# Designing a minibinder against a ribosomal-protein-alanine N-acetyltransferase

The target was a ribosomal-protein-alanine N-acetyltransferase from Propionibacteriaceae.

Target sequence: MTTRPAEPADLAAITALEESGFEVKERWSERAWAEELAADNRIVLVVGDPVHAVATVQHVGEVAELNRIVVAPAARGRGVAGALLSAGIVAATELDCTELLLEVRHDNEPALRLYRGHRFTEIARRAGYYGQGVDAVIMRRELDTAELEEAS

Starting binder: SEEETYQKLKELEELAEKLGVDARAFAAARNYVEYVPGGKDDPNRKMVILKFSALNEEEREQAIELIEEVLQ

Modelled complex:
């Protein structure tokens, strides 16, 4: 499957993905996504025609964060999230970031397996962050230009 | 403590819903309320900085309002 940079024309498809993946109070607005697509310090990647998955990576100095990854329910289990994550890692590394961070629910086993499979490790945990008994896990992957050369 | 943190986060969530705060502003405020003082390499400090760096001016004002109401 092929990842590509998102374009302004993808906004409607990305907004529909939010509706399929999140409750109203957790959804990013159309305006938030439009700003994401326009920002200079964002790497926004999509899969599909029509678009059925999106990821966005912010970078500030040498630190990057995977801010959001959304895969339509019908497209799950096909390696789409992994492809987006791999492309985001490559792109952040090419911009000279030295680490990629993310935040995830401790009970989201599919996501945790995905991240561990891409060399992320837990570096912090916030007890009760998402509700009683539901923790946030902060994970980190080192980014190294030498690894980018090997992967290409 | 975990119980004190949970209670603050619950209050923050209820206020954010009442005020209709954007999801990104809420996430940034939530990250700040959880912030525990630490060095520059503290992942919690990095996450707060990253979350606030993502906000536009309106979202930043919303996040600050939430923080002030809950922590005062």
């Amino acid at each position: 499957m092929t990842t590509r940079p998102a374009e302004p024309a993808d906004l409607a498809a990305i907004t529909a993905l939010e509706e399929s993946g999140f409750e109203v109070k957790e959804r990013w607005s159309e305006r938030a996504w439009a700003e994401e697509l326009a920002a200079d310090n964002r790497i926004v990647l999509v899969v599909g025609d029509p678009v059925h998955a999106v990821a966005t990576v912010q970078h500030v100095g040498e630190v990057a964060e995977l801010n959001r990854i959304v895969v339509a329910p019908a497209a799950r289990g096909r390696g789409v999230a992994g492809a987006l994550l791999s492309a985001g890692i490559v792109a952040a590394t090419e911009l000279d970031c030295t680490e990629l961070l993310l935040e995830v629910r401790h009970d989201n086993e599919p996501a945790l397996r995905l991240y561990r499979g891409h060399r992320f490790t837990e570096i912090a945990r916030r007890a009760g962050y998402y509700g009683q008994g539901v923790d946030a896990v902060i994970m980190r992957r080192e980014l190294d230009t030498a690894e980018l050369e090997e992967a290409s | 403590s975990e119980e004190e943190t949970y209670q603050k986060l619950k209050e923050l969530e209820e206020l954010a819903e009442k005020l209709g705060v954007d999801a990104r502003a809420f996430a940034a405020a939530r990250n700040y309320v959880e912030y525990v003082p630490g060095g520059k390499d503290d992942p919690n400090r990095k996450m707060v900085i990253l979350k606030f760096s993502a906000l536009n001016e309106e979202e930043r004002e919303q996040a600050i309002e939430l923080i002030e109401e809950v922590l005062q």

All structures and effects described here came from comparing computed models, and none was measured.

## Helices 2 and 3 against the target's loop and strands

Step 1 combined R30L and M47H. In binder helix 2, R30 lay against the target's loop tyrosines Y129 and Y130; in helix 3, M47 rested on target strand residues E65, L101, E103 and I138. Applied to the starting design, the pair was predicted to disfavor binding strongly. No reliable complex emerged, so the new contacts were unknown. Both mutations shortened a flexible side chain, which may have spoiled the fit.

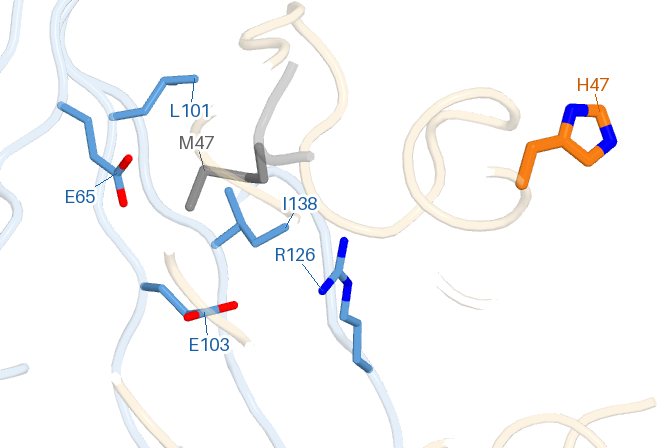
M47H, overlaid on the earlier pose, near target E65, L101, E103 and I138, with the old side chain gray, the new one orange and target residues blue. Each close-up shows one of several predicted models, with close polar atoms joined by dashes; a bond that most other predictions lack is treated as absent in the text.

Step 2 introduced L50H and E59K. Binder L50, in helix 3, touched target V60 and E65 and made a backbone hydrogen bond to Q58, while binder E59, in helix 4, sat near the like-charged target E35. These changes within the binding region were predicted to disfavor binding. The binder's placement became uncertain. Lysine should have relieved the repulsion, but a polar histidine beside target V60 may have cost more.

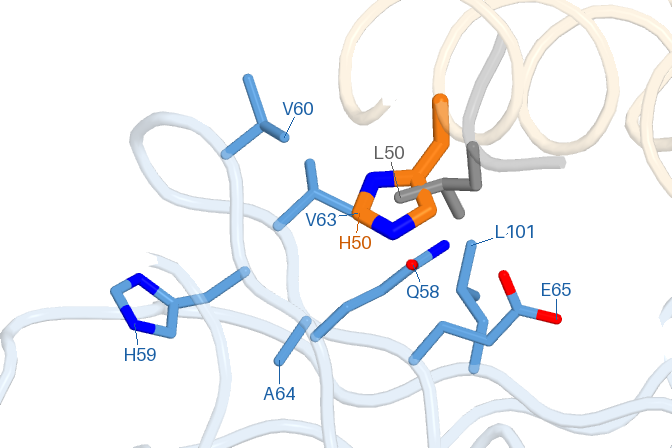
L50H near target Q58, V60 and E65.

Step 3 paired R24F with K46V. Binder R24, in helix 2, leaned on target W28 and A32 and formed salt bridges with E35 and E36, though it lay near the positive R42. Binder K46, in helix 3, bridged to target E99 and touched L101. With these mutations, the binder was expected to grip much worse. It had no dependable pose, plausibly because neither replacement could pair with the target's glutamates.

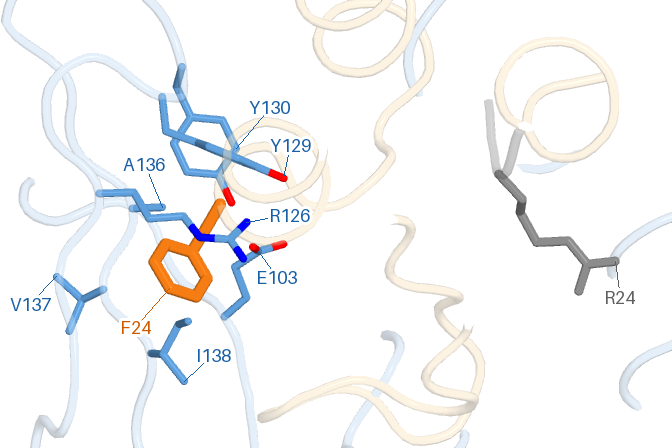
R24F, overlaid on the earlier pose, with target E103, R126, Y129 and Y130.

Step 4 tried L9F and R30D. Binder L9, in helix 1, shared target Y129 with binder R30, which also reached Y130. On a first computed look, the pair seemed to hurt binding badly, and the model could not place the binder with confidence. Arginine can lie along aromatic rings as a short aspartate cannot, although the bulkier F9 may also have contributed. The starting design remained the current lead.

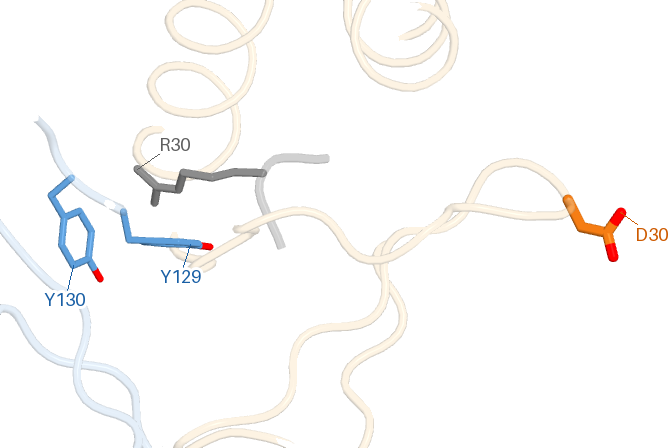
R30D, overlaid on the earlier pose, beside target Y129 and Y130.

## Around target R126 and the neighboring strands

Step 5 made A27N and N31S in helix 2. Binder A27 only grazed target Y129, whereas binder N31 hydrogen-bonded to target E103, R126 and Y129. The variant was predicted to gain a great deal of affinity and became the current lead. N27 still only brushed Y129. S31 gave up the bond to E103, rested against Y129 and bonded to R126 through both backbone and side chain. The smaller serine may have let the helix settle closer, though neither mutation was tested alone.

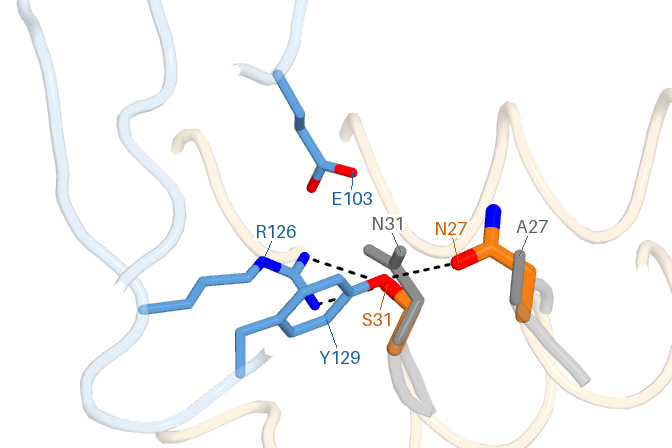
N31S and A27N with target E103, R126 and Y129.

Step 6 combined E34F and L50F. Binder E34, in helix 2, lay against target R126 and Y129 and formed a salt bridge with R126; binder L50 still met target Q58, V60 and E65. Applied to the current lead, the pair was computed to disfavor binding strongly. Without a trustworthy pose, the two rings could not be judged separately, but F34 could not have kept the salt bridge.

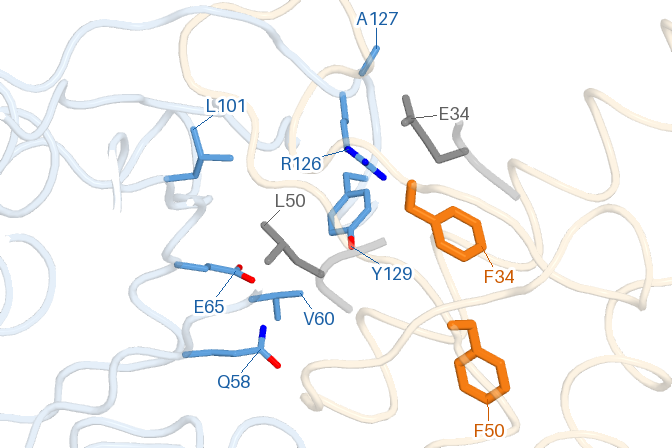
L50F and E34F, overlaid on the earlier pose, with target V60, E65, R126 and Y129.

Step 7 coupled E34F, at the same bridge to target R126, with S53A in helix 3, where the serine lightly touched target Q58 and V60. These interface mutations were predicted to weaken binding greatly. The complex was again unresolved. Since E34F had now fared poorly with different partners, the lost glutamate was the likelier cause.

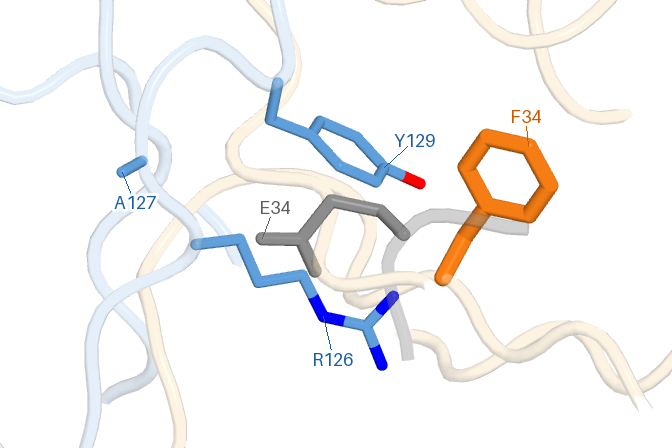
E34F, overlaid on the earlier pose, beside target R126, A127 and Y129.

Step 8 introduced N44E and M47I in helix 3. Binder N44 lay against target R126 and hydrogen-bonded to it, and binder M47 occupied the patch around target L101 and I138. With this pair, the modelled grip was much worse, and no convincing arrangement was found. Glutamate might have suited R126, but branched isoleucine may have lacked the reach and flexibility of methionine.

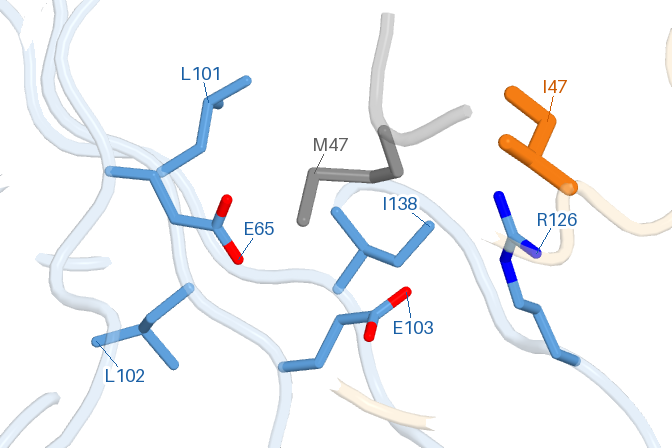
M47I, overlaid on the earlier pose, near target L101, E103 and I138.

Step 9 placed N44I and M47Y at the same sites, facing target R126 and the L101 patch. In the prediction, they seemed to hurt binding severely. I44 left R126 for target A124, while Y47 hydrogen-bonded to target E103 and R126 but lost L101. Binder S31 also lost its backbone bond to R126, and binder R30 left target Y130 and approached the like-charged R126. New contacts apparently did not repay the disturbance to existing ones.

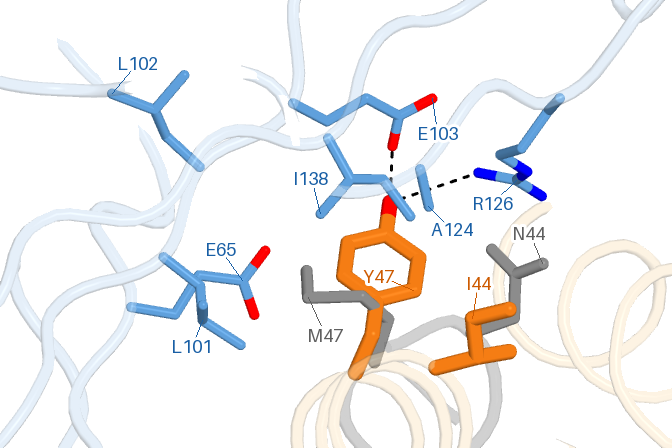
M47Y and N44I with target L101, E103, A124 and R126.

Step 10 joined N27G, at a position skimming target Y129, to M47I, in the L101 patch. The variant was predicted to lose much of its affinity, and its docking was uncertain. Glycine may have loosened helix 2, but M47I was shared with step 8, and every replacement of this methionine had accompanied a large predicted loss.

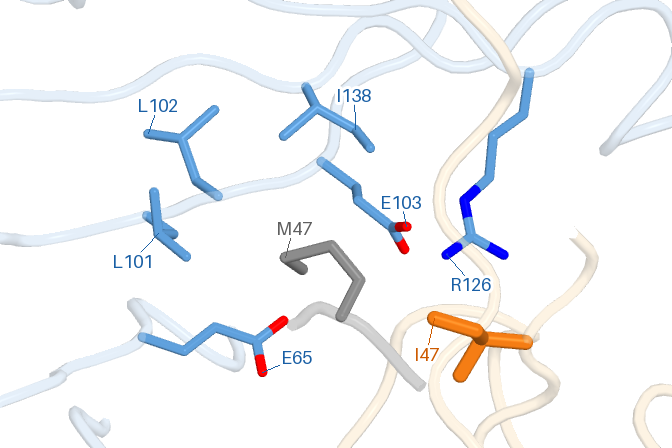
M47I, overlaid on the earlier pose, among target E65, L101, E103 and I138.

## The rim and the charged contacts

Step 11 tried L9F and A54I. Binder L9 now only brushed target G128, and binder A54, in helix 3, made backbone hydrogen bonds to target R42 and Q58. Applied to the current lead, the mutations were predicted to disfavor binding heavily. No credible pose resulted. Both added bulk, and isoleucine may have been too large where the backbone approached the target so closely.

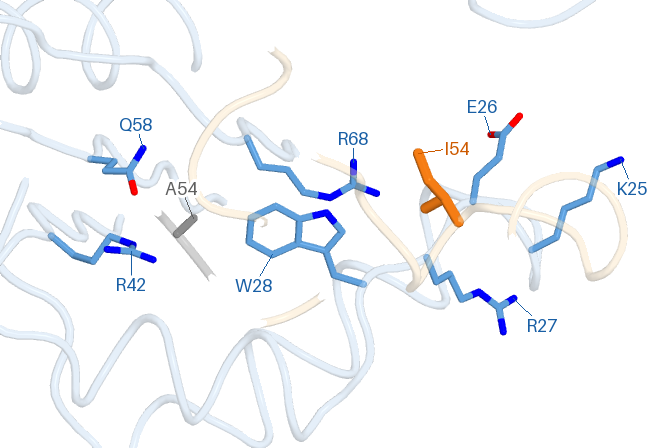
A54I, overlaid on the earlier pose, with target W28, R42 and Q58.

Step 12 combined E34R and K51R. Binder E34 bridged to target R126, and binder K51, in helix 3, bridged to target E65 and E103. Within the binding region, this pair had a strongly unfavorable predicted effect. R51 kept its salt bridges. R34 reached the backbone of target A127 but put a positive charge beside R126, and binder S31 lost its hydrogen bonds to that arginine. Binder A54 also let go of target Q58. The charge reversal was the more plausible cause.

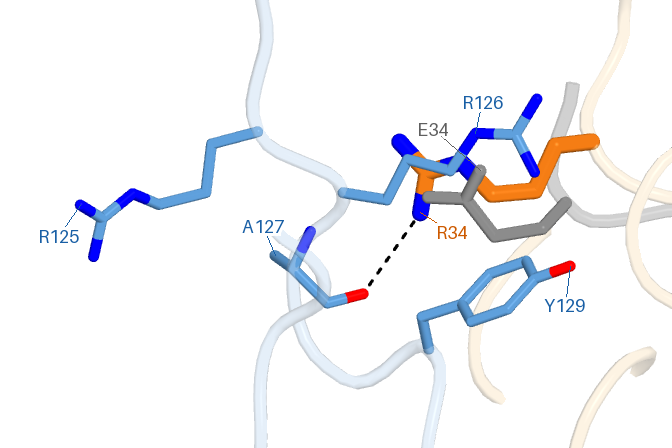
E34R beside target R126, A127 and Y129.

Step 13 made N44D and K51L, replacing the asparagine bonded to target R126 and the lysine paired with target E65 and E103. With these changes, the binder was expected to hold on far less well. Its position could not be established. Leucine would have left those glutamates without their lysine partner, a loss that an acid near R126 perhaps could not offset.

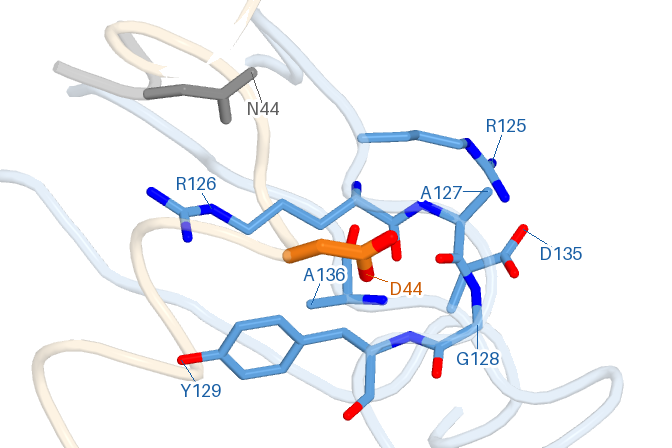
N44D, overlaid on the earlier pose, with target R125, R126 and D135.

Step 14 introduced L9Q and N27K, at binder positions making only glancing contact with target G128 and Y129, respectively. The calculation suggested that they hurt binding substantially, and it gave no firm pose. Such faint contacts did not explain so large an effect.

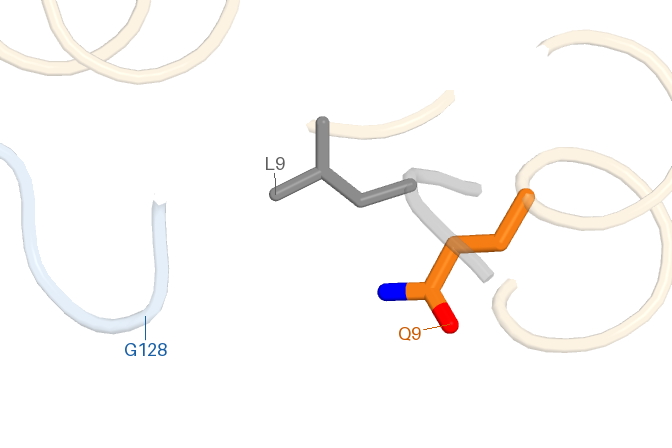
L9Q, overlaid on the earlier pose, near target G128.

## The target's V60 patch and the outer helices

Step 15 paired L50I with S53Q. Binder L50 met target Q58, V60 and E65, while binder S53 skirted Q58 and V60. The variant was predicted to lose affinity sharply, with no well-defined complex. Isoleucine branches close to the backbone and may have covered the patch poorly, or the longer glutamine may have crowded it.

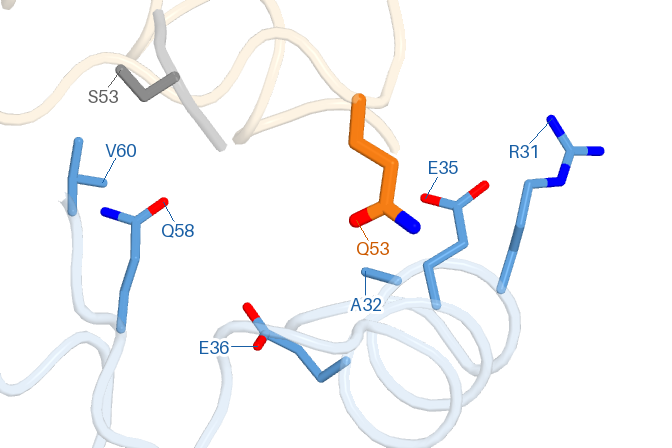
S53Q, overlaid on the earlier pose, with target E35, Q58 and V60.

Step 16 combined P43A and L50F in helix 3. Binder P43 rested on target I123 and A124, and binder L50 on target V60 and E65. Applied to the current lead, the pair was predicted to favor binding, and it was carried forward. A43 touched target I123 and I138, while F50 spread across target Q58, H59, V60, V63, A64 and E65. Binder A54 lost its backbone bonds and binder M47 left target E65, but the ring's broad coverage may have outweighed this. P43A could also have helped. The result suggested that the loss in step 6 owed more to E34F than to L50F.

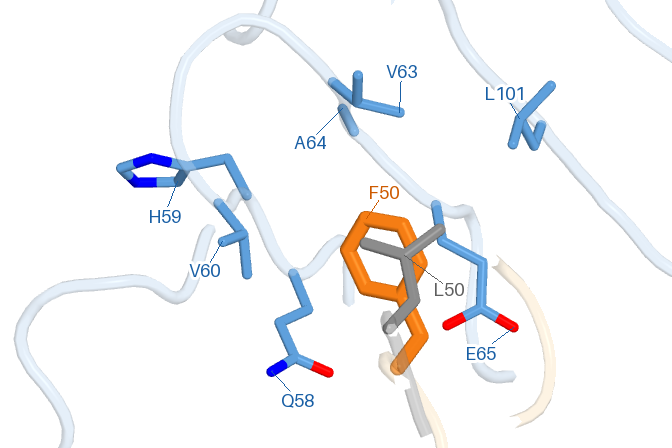
L50F among target Q58, H59, V60, V63, A64 and E65.

Step 17 made E17D and L19K in helix 1. Binder E17 formed a salt bridge with target K25, and binder L19 had no lasting contact with the target. These mutations were predicted to favor binding, and the variant became the current lead. D17 kept the salt bridge and K19 stayed clear of the target, so the contacts offered no explanation for the gain.

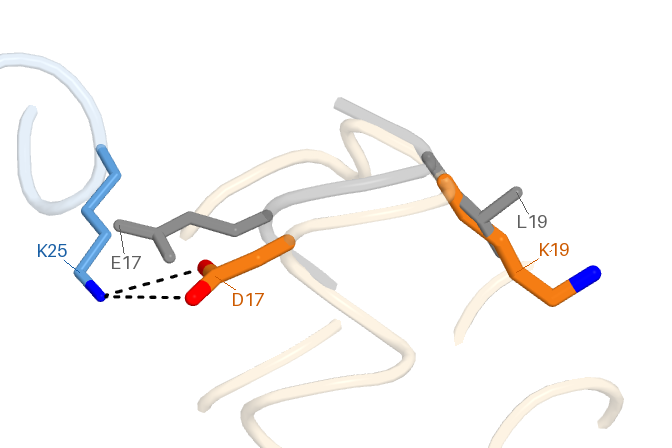
E17D and L19K, shown with target K25.

Step 18 tried R30S and E34W. Binder R30 lay along target Y129 and Y130, and binder E34 touched Y129 and bridged to R126. With this pair, the predicted grip was much worse. S30 kept Y129 but lost Y130. W34 still touched R126 and Y129 and bonded to the backbone of target A127, but could not form the salt bridge. Although binder N44 regained a hydrogen bond to R126, binder S31 lost its backbone bond there, as in steps 9 and 12. Disruption around that arginine was again a likely cause.

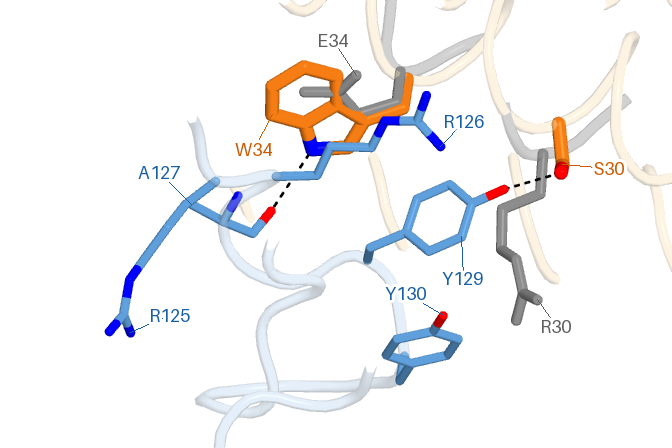
E34W and R30S with target R126, A127, Y129 and Y130.

## What this target wants from a binder

The best design came from step 17 and carried E17D, L19K, A27N, N31S, P43A and L50F. It had a confidently modelled interface and was predicted to bind far better than the starting design.

Final binder: SEEETYQKLKELEELADKKGVDARAFNAARSYVEYVPGGKDDANRKMVIFKFSALNEEEREQAIELIEEVLQ

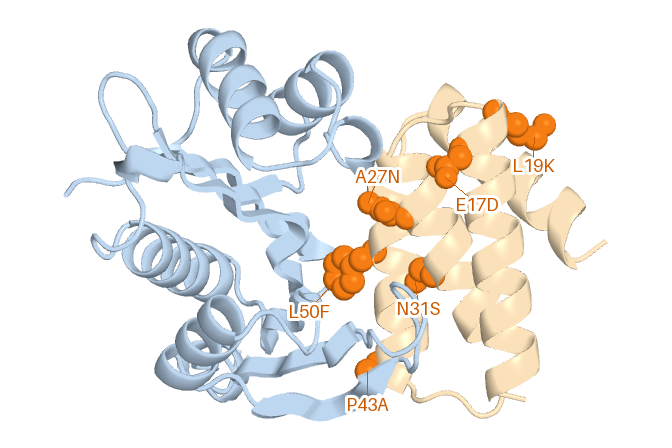
The final complex, with the target pale blue, the binder pale orange and side chains that differ from the start as orange spheres.

Because mutations came in pairs, the preferences at single positions were inferences. At target R126, Y129 and Y130, the predictions favored a long arginine at binder position 30, a small hydrogen-bonding serine at 31 and a glutamate at 34. On the target's strands, they favored flexible methionine at binder position 47, against L101 and I138, and phenylalanine at 50, over the V60 patch, accompanied by alanine at 43.

Complementary charges surrounded these sites. Binder R24 met target E35 and E36, binder K46 met target E99, and binder K51 met target E103. Binder E13 and D17 paired with target K25, and binder E58 with target R31.

The predictions disfavored pairs that put an aromatic or positive residue at binder position 34, shortened R30, replaced M47 or N44, or exchanged the basic residues at 24, 46 or 51 for hydrophobic ones. Changes at L9, S53 and A54 likewise appeared only in weaker predicted binders. Above all, the models favored preserving the binder's hydrogen bonds and salt bridge to target R126.